Designing a minibinder for ribosomal RNA large subunit methyltransferase H

The target is ribosomal RNA large subunit methyltransferase H from a Candidatus Saccharibacteria bacterium.

Target sequence: MKITILAVGKKHDPKLKEAIYDYSKRLNHYVKLEWKLLDVKLPTSMGNERIRTLESDAIRKELRRNNTSILLDERGDHLTSPELANTIQGHMNSGVQNIVFIIGGAFGVDNNLLDQVSFKLSLSKLIFPHQLVRLILLEQLYRAHTILAGEKYHHI

Starting binder sequence: NEIREAVEELAETLERIVRRRGPDAPKLARAAKAALEQVLEQNKSELTPEQRAYFQRRAEELEELQ

Here is the predicted structure of the unmutated complex.
């Protein structure tokens, strides 16, 4: 099984980039991790809804029918670290080959993509700085995998 | 309340991230502090002054992990 993080935005925030690389490396110890950073070209005078549509179209092009797609959305289900670990374990046990975590742009995704994804996950009810979502997701995935391995990081 | 619990969870997550990188990651520590402070400001009407002071102290401590 592979985990793909599919994110709108070609670059990581320079203040967060080293931590993102570090947690990506740690997560790769447990599961094959792939980043797909989408470079969506946006005209300079475009409304929010058109931006959402263009970004959502780019996301849809990366999705495959046999992938499990999980959209990060504050309206989704909030899972504890053990619940996230159990969800990942359940997908591995059922033979899922790729779990795709989707991080949309600053304006979110269109309704068609919301309806298409397998599951909506909320990391928190709070609104974070958008680039921080990448790092928090990595930390939560790493934490979930340490739980599955019976390792001590979860207990902090 | 649910907002206080969410802020507590965020603070714990940021502390784990900063602690893992150690004292060689001052940009990360400042970014983590700024993120927690932004969340406190966005939710100030849903936190008591005592809760805000508590979480502001947690935000300051993120830089002290350096």
């Amino acid at each position: 099984m592979k985990i793909t993080i599919l994110a709108v935005g070609k670059k990581h925030d320079p203040k967060l980039k080293e931590a993102i690389y570090d947690y990506s490396k740690r997560l790769n110890h447990y599961v094959k991790l792939e980043w797909k950073l989408l470079d969506v070209k946006l005209p300079t005078s475009m409304g929010n809804e058109r931006i959402r549509t263009l970004e959502s179209d780019a996301i849809r092009k990366e999705l495959r029918r046999n992938n499990t797609s999980i959209l990060l959305d504050e309206r989704g289900d909030h899972l504890t670290s053990p619940e996230l670990a159990n969800t990942i374990q359940g997908h591995m046990n059922s033979g899922v080959q790729n779990i795709v975590f989707i991080i949309g742009g600053a304006f979110g995704v269109d309704n068609n993509l919301l309806d298409q994804v397998s599951f909506k996950l909320s990391l928190s009810k709070l609104i974070f700085p958008h680039q921080l979502v990448r790092l928090i997701l990595l930390e939560q995935l790493y934490r979930a995998h340490t739980i599955l391995a019976g390792e001590k990081y979860h207990h902090i | 309340n649910e907002i206080r619990e969410a802020v507590e969870e965020l603070a714990e997550t940021l502390e784990r991230i900063v602690r893992r990188r150690g004292p060689d990651a001052p940009k990360l520590a400042r970014a983590a502090k700024a993120a927690l402070e932004q969340v406190l400001e966005q939710n100030k009407s849903e936190l008591t002054p005592e809760q805000r002071a508590y979480f502001q102290r947690r935000a300051e401590e993120l830089e002290e992990l350096q």

Every structure and binding outcome described here comes from a computer prediction rather than a measurement.

1. Is a binder carrying Arg16Glu and Leu28Tyr likely to gain or lose affinity? It is predicted to lose a great deal. Binder Arg16, in the first helix, forms a salt bridge with target Glu139 and leans against Arg143 and Tyr153. Glutamate keeps only the Tyr153 contact and may be repelled by Glu139. In the binder's second helix, Tyr28 adds hydrogen bonds to the target backbone at Glu18 and Ala19. Either swap could contribute to the loss, and the starting sequence remains the working design.

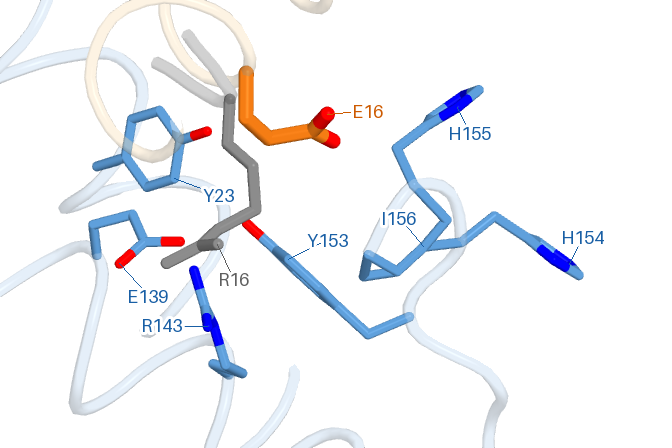
Arg16Glu near target Glu139, Arg143 and Tyr153, with the old side chain gray, the new one orange and target residues blue. Only one of the repeated predictions is pictured each time, with dashes for its possible hydrogen bonds; some don't hold up in repeat predictions, and the text doesn't count them.

2. Is Leu28Tyr alone deleterious to binding? Yes, the prediction is plainly worse. Leucine rests against target Ala19, while tyrosine also reaches Glu18, but binder Leu14 loses its contact with target Leu132. The larger ring may shift how the helices sit. The milder loss suggests that Arg16Glu added harm in the first mutant.

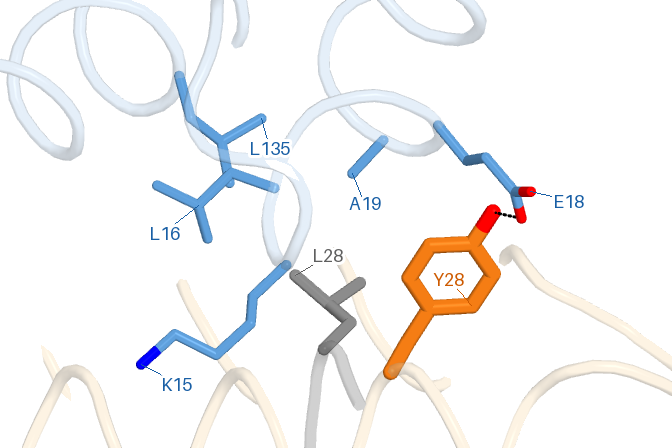
Leu28Tyr beside target Glu18 and Ala19.

3. Is Gln38Met harmful or helpful to the complex? Harmful, by prediction. In the binder's second helix, glutamine only grazes target Pro129, whereas methionine lies against both Pro129 and Leu16. Elsewhere, the binder loses links to target His78, Leu132 and Glu18, which may outweigh the local gain.

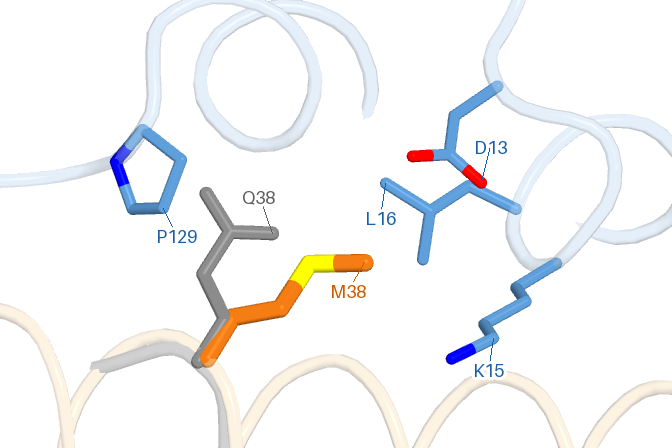
Gln38Met near target Leu16 and Pro129, with the old binder laid onto the new pose.

4. Would Glu9Thr raise or lower affinity? It is expected to lower it. Binder Glu9 hydrogen-bonds to His78 in a target loop, and threonine makes no lasting contact. The bond need not be the cause, however, since threonine is also less suited to a helix.

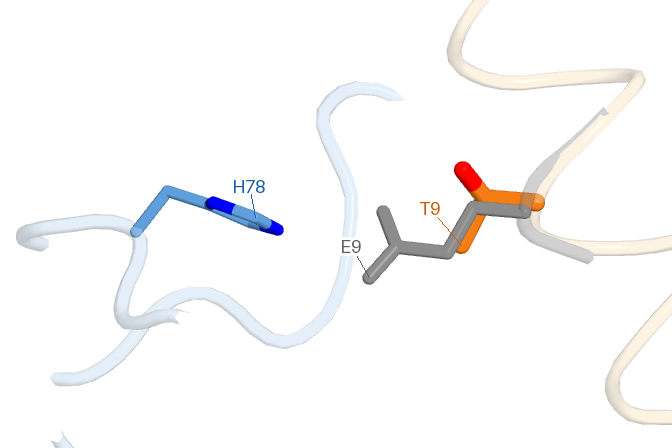
Glu9Thr near target His78.

5. Are Arg16Lys, Arg20Pro and Arg21Lys together deleterious? Yes, modelled binding weakens. Binder Lys16 trades the salt bridge with target Glu139 for backbone hydrogen bonds at Tyr153 and Ile156. Pro20 gives up arginine's contacts with target Tyr23 and Tyr142, and Lys21 loses the salt bridge to target Glu18. Proline may also disturb the helix, but no single swap can be blamed.

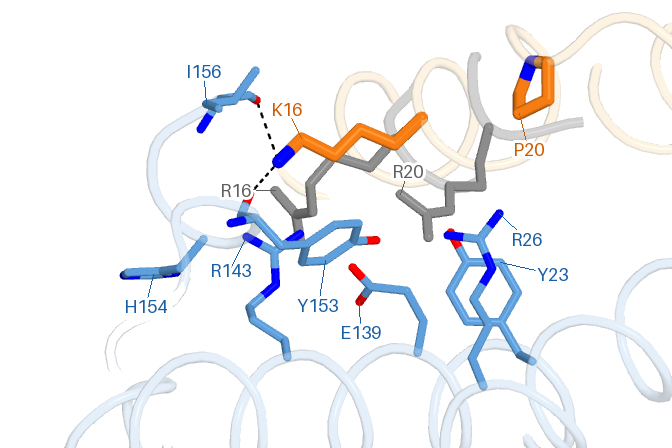
Arg16Lys and Arg20Pro near target Tyr23, Arg26, Glu139 and Tyr153.

6. Do Arg20Leu and Asn43Val harm or help the complex? They are predicted to help, and both enter the working design. Binder Leu20 keeps arginine's contacts with target Tyr23 and Arg26. It loses a hydrogen bond to Tyr142, but no longer holds a positive charge beside Arg26, a plausible benefit. Binder Val43, like the asparagine, only brushes target Leu126, while neighboring Gln42 gains a hydrogen bond to the target backbone at Ile127. The credit belongs to the pair.

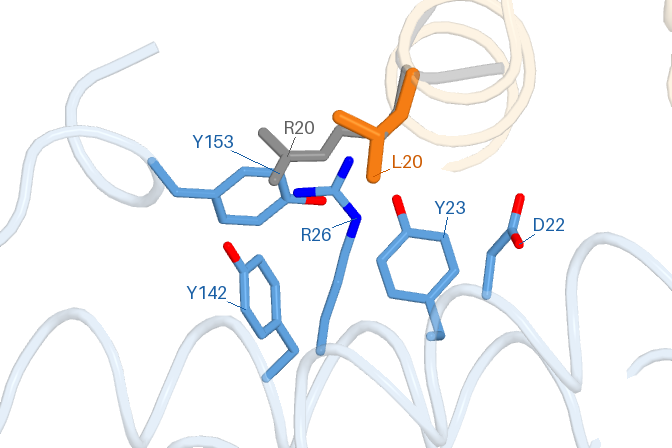
Arg20Leu beside target Tyr23, Arg26 and Tyr142.

7. Is affinity likely to rise or fall with Ala6Leu, Leu10Met and Arg16Glu? It is predicted to fall sharply, and the binder can no longer be placed reliably. In the working design, Ala6 and Leu10 meet target Leu126, Leu10 also meets Phe128, and Arg16 pairs with target Glu139. Crowding and charge reversal are both possible causes, but there are no dependable new contacts to check.

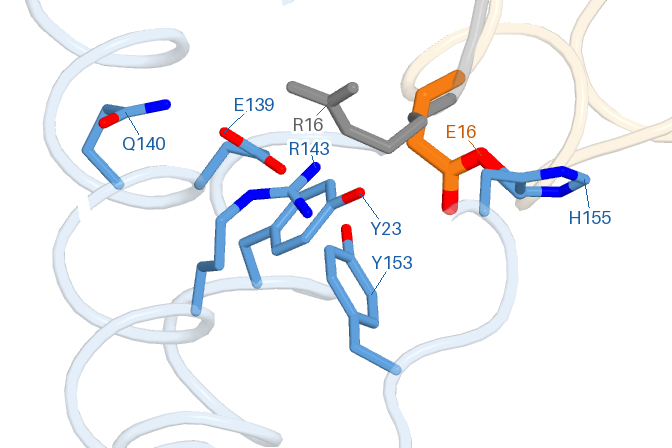
Arg16Glu with target Glu139, Arg143 and Tyr153.

8. Is the pair Leu20Val and Gln38Ile deleterious? Yes, severely so in the prediction. The shorter Val20 touches target Arg26 and Tyr153 but loses Tyr23. Binder Ile38 has less contact with target Pro129 than glutamine has in the working design, and binder Gln42 lets go of target Ile127. Both new side chains branch near the backbone, which may suit these helical sites poorly.

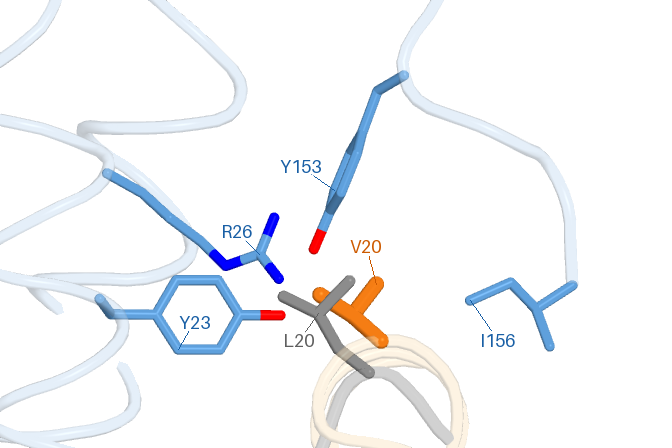
Leu20Val near target Tyr23, Arg26 and Tyr153.

9. Is Glu9Asp harmful or helpful? Neither, as predicted binding is about the same, and Glu9 stays. Here the binder's glutamate only skims target His78, and the shorter aspartate has no stable contact, so there seems little to lose.

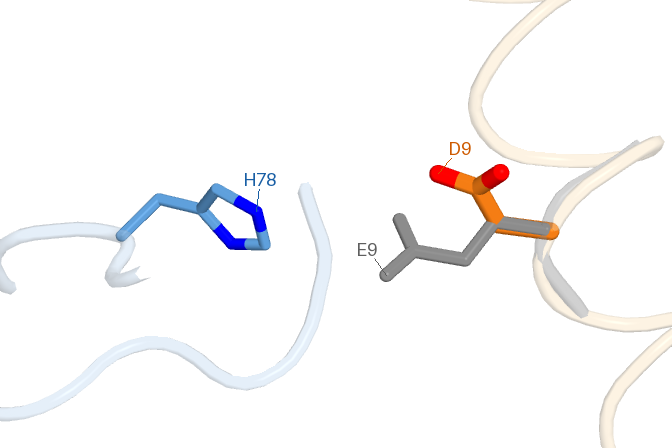
Glu9Asp near target His78.

10. Would Leu10Glu with Leu28Asn gain or lose affinity? The prediction is a large loss, with no trustworthy placement of the binder. The original leucines cover nonpolar target residues, Leu10 at Leu126 and Phe128, and Leu28 at Ala19. Burying charged or polar groups there is probably costly, though this mutant cannot separate the two effects.

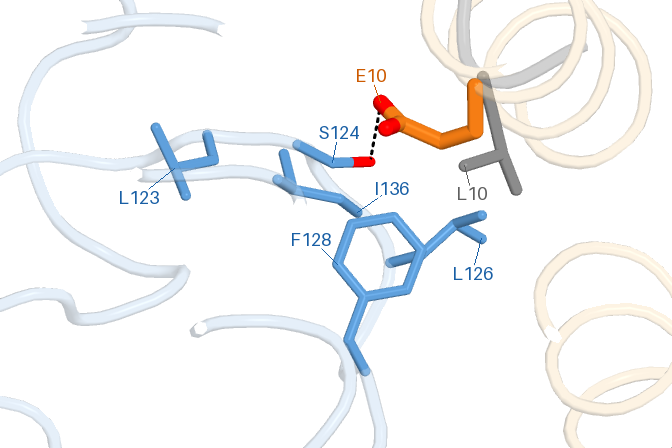
Leu10Glu with target Leu126, Phe128 and Ile136.

11. Is Arg21Met deleterious to binding? No, it is predicted to be advantageous, and it joins the working design. Binder Arg21 forms salt bridges with target Glu18 and Asp22, whereas methionine lies along Glu18, Ala19 and Asp22. Exposed salt bridges often contribute little because water competes for the charges, so a flexible nonpolar chain may serve this helix face better.

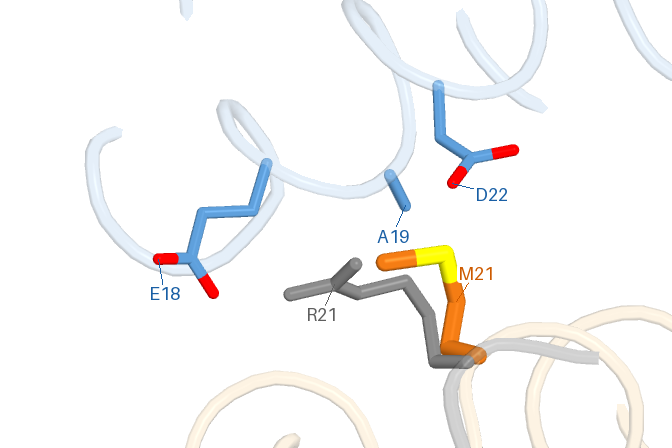
Arg21Met against target Glu18, Ala19 and Asp22.

12. Does Glu9Arg harm or help the complex? The modelled effect is roughly neutral, and the swap is left out. The hydrogen bond to target His78 disappears, and binder Arg16 exchanges its salt bridge with target Glu139 for a backbone hydrogen bond at Tyr153. Neither link appears indispensable here, so the lost His78 bond is a poor explanation for the threonine mutant.

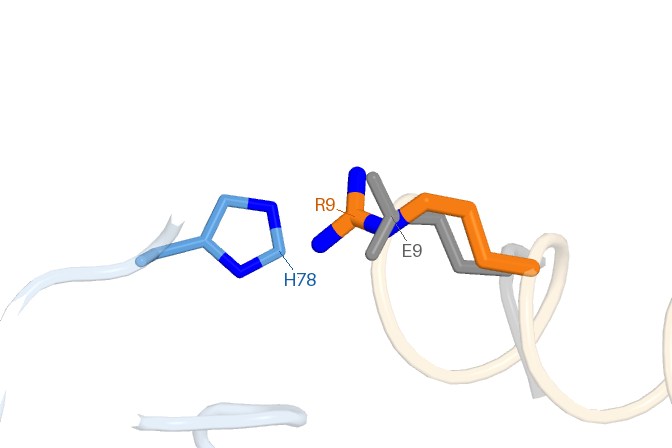
Glu9Arg near target His78.

13. Is Ala6Ile likely to strengthen or weaken binding? It is predicted to weaken it. Alanine sits against target Leu126, and isoleucine reaches Lys125 as well, but binder Val7 and Leu10 both lose touch with Leu126. The extra bulk seems to prop the helix away from this loop.

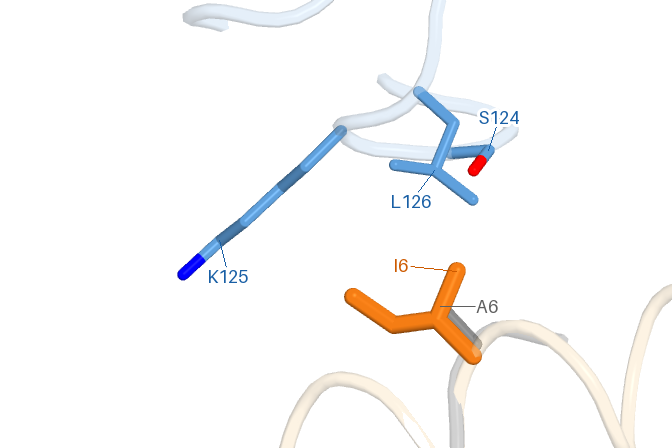
Ala6Ile beside target Lys125 and Leu126.

14. Are Ala32Leu, Val39Ala and Leu40Ile deleterious as a set? No, predicted binding improves, and the working design takes all three. In the binder's second helix, Leu32 comes just within reach of target Leu16, Leu132 and Leu135, where alanine made no lasting contact. Ala39 touches target Leu126 less than valine did, and position 40 stays clear of the target. Binder Leu28 gains target Leu16, so the helix may settle differently, but the contacts single out no swap.

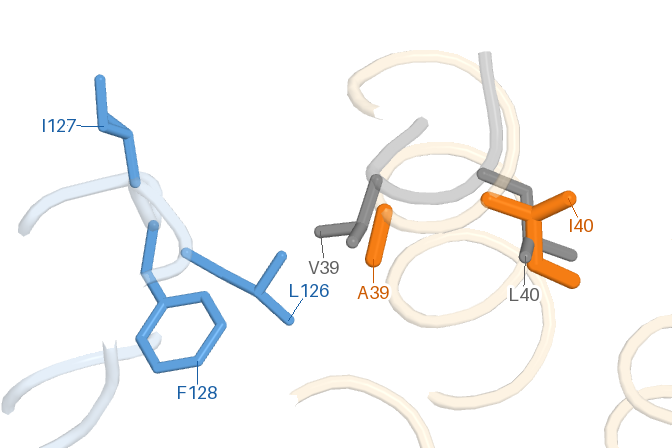
Val39Ala and Leu40Ile near target Leu126, Ile127 and Phe128.

15. Is Lys27Met harmful or helpful? Neither, according to the prediction, so the binder keeps Lys27. Both side chains rest against target Lys15, suggesting that the contact depends on their hydrocarbon portions more than on charge.

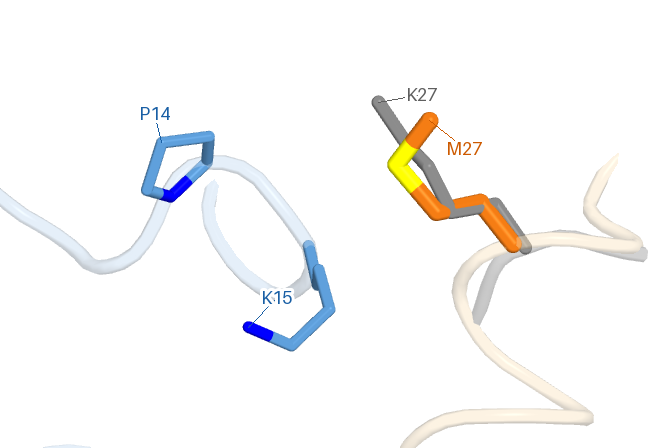
Lys27Met beside target Pro14 and Lys15.

16. Would Glu9Gln, Leu20Trp and Met21Tyr together raise or lower affinity? A steep drop is predicted. Binder Gln9 reduces the hydrogen bond with target His78 to a glancing touch. Trp20 gains a backbone hydrogen bond with target Arg26 but loses Tyr23, while Tyr21 adds a hydrogen bond to target Glu18. The adjacent rings may be too bulky, although their effects are not isolated.

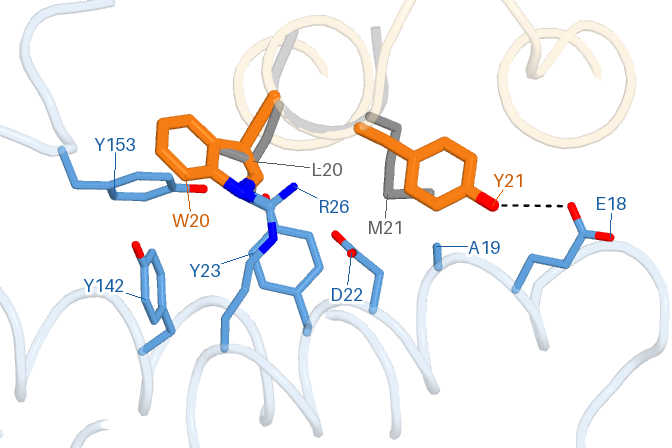
Leu20Trp and Met21Tyr near target Glu18, Asp22, Tyr23 and Arg26.

17. Is Val43Arg deleterious? No, it is predicted to be neutral, and the binder retains Val43. Valine's contact with target Leu126 gives way to a hydrogen bond with the backbone of Lys125, apparently an even trade.

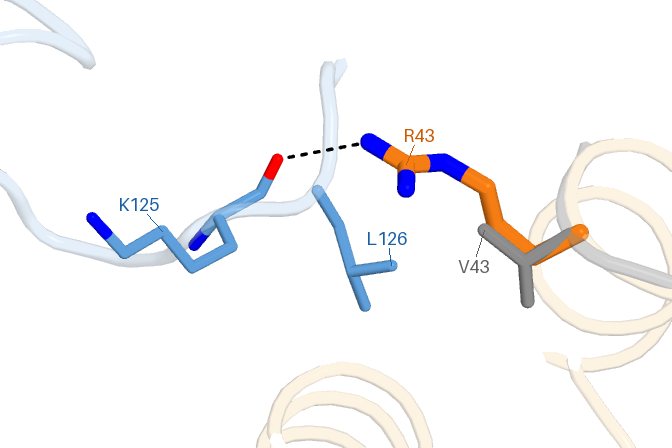
Val43Arg near target Lys125 and Leu126.

18. Do Ala6Leu, Glu9Ile and Ala31Leu harm or help the complex? They do considerable harm in the prediction. Binder position 6 shifts from target Leu126 to Lys125, and binder Val7 also loses Leu126, echoing the Ala6Ile mutant. Ile9 cannot hydrogen-bond to target His78. Leu31 keeps target Lys15 and adds Leu16, but binder Leu28 loses Leu16, and binder Arg16 loses target Glu139. Crowding is a plausible cause, though the blame cannot be divided.

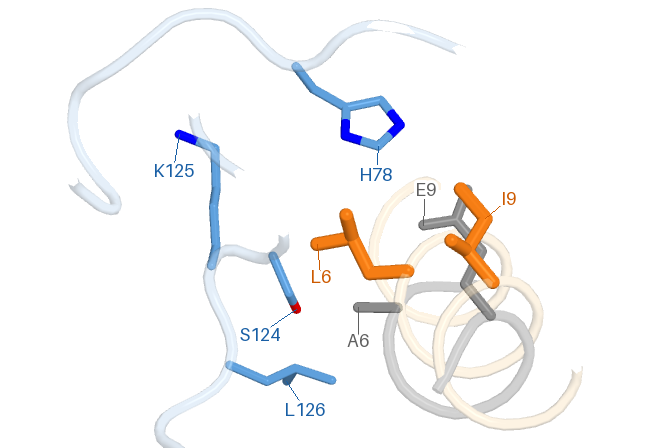
Ala6Leu and Glu9Ile near target His78, Lys125 and Leu126.

The best design overall is mutant 14, which carries Arg20Leu, Arg21Met, Ala32Leu, Val39Ala, Leu40Ile and Asn43Val. It is predicted to bind far better than the start, with a confidently modelled interface.

Final binder sequence: NEIREAVEELAETLERIVRLMGPDAPKLARALKAALEQAIEQVKSELTPEQRAYFQRRAEELEELQ

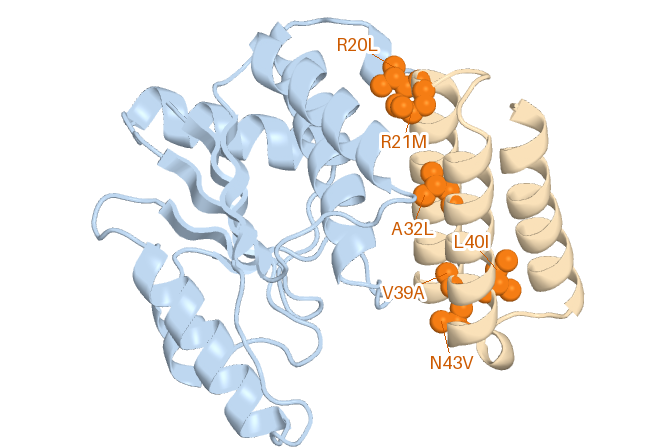
The final complex, with the target pale blue, the binder pale orange and side chains that differ from the start as orange spheres.

The predictions favor a close, largely nonpolar fit. Around target Leu126 and Phe128, they favor a small alanine at binder position 6, with Val7 and Leu10 beside it. Binder Ile17 covers target Tyr23, Leu135 and Glu139, and Arg16 offers Glu139 a positive partner. Medium-sized nonpolar side chains suit binder positions 20 and 21, with leucine against target Tyr23 and Arg26, and methionine against Ala19 and Asp22. In the second helix, Leu28 meets target Leu16 and Ala19, and Gln42 hydrogen-bonds to the target backbone at Ile127. Binder positions 9, 27 and 43 tolerate some changes of charge.

The single swaps argue against extra bulk at binder position 6, threonine at 9, tyrosine at 28 and methionine at 38. With less certainty, the combined mutants discourage glutamate at 10 or 16, and proline, valine or tryptophan at 20. An added contact is a poor guide by itself, since the predictions often disfavor a larger side chain that costs the binder its fit elsewhere.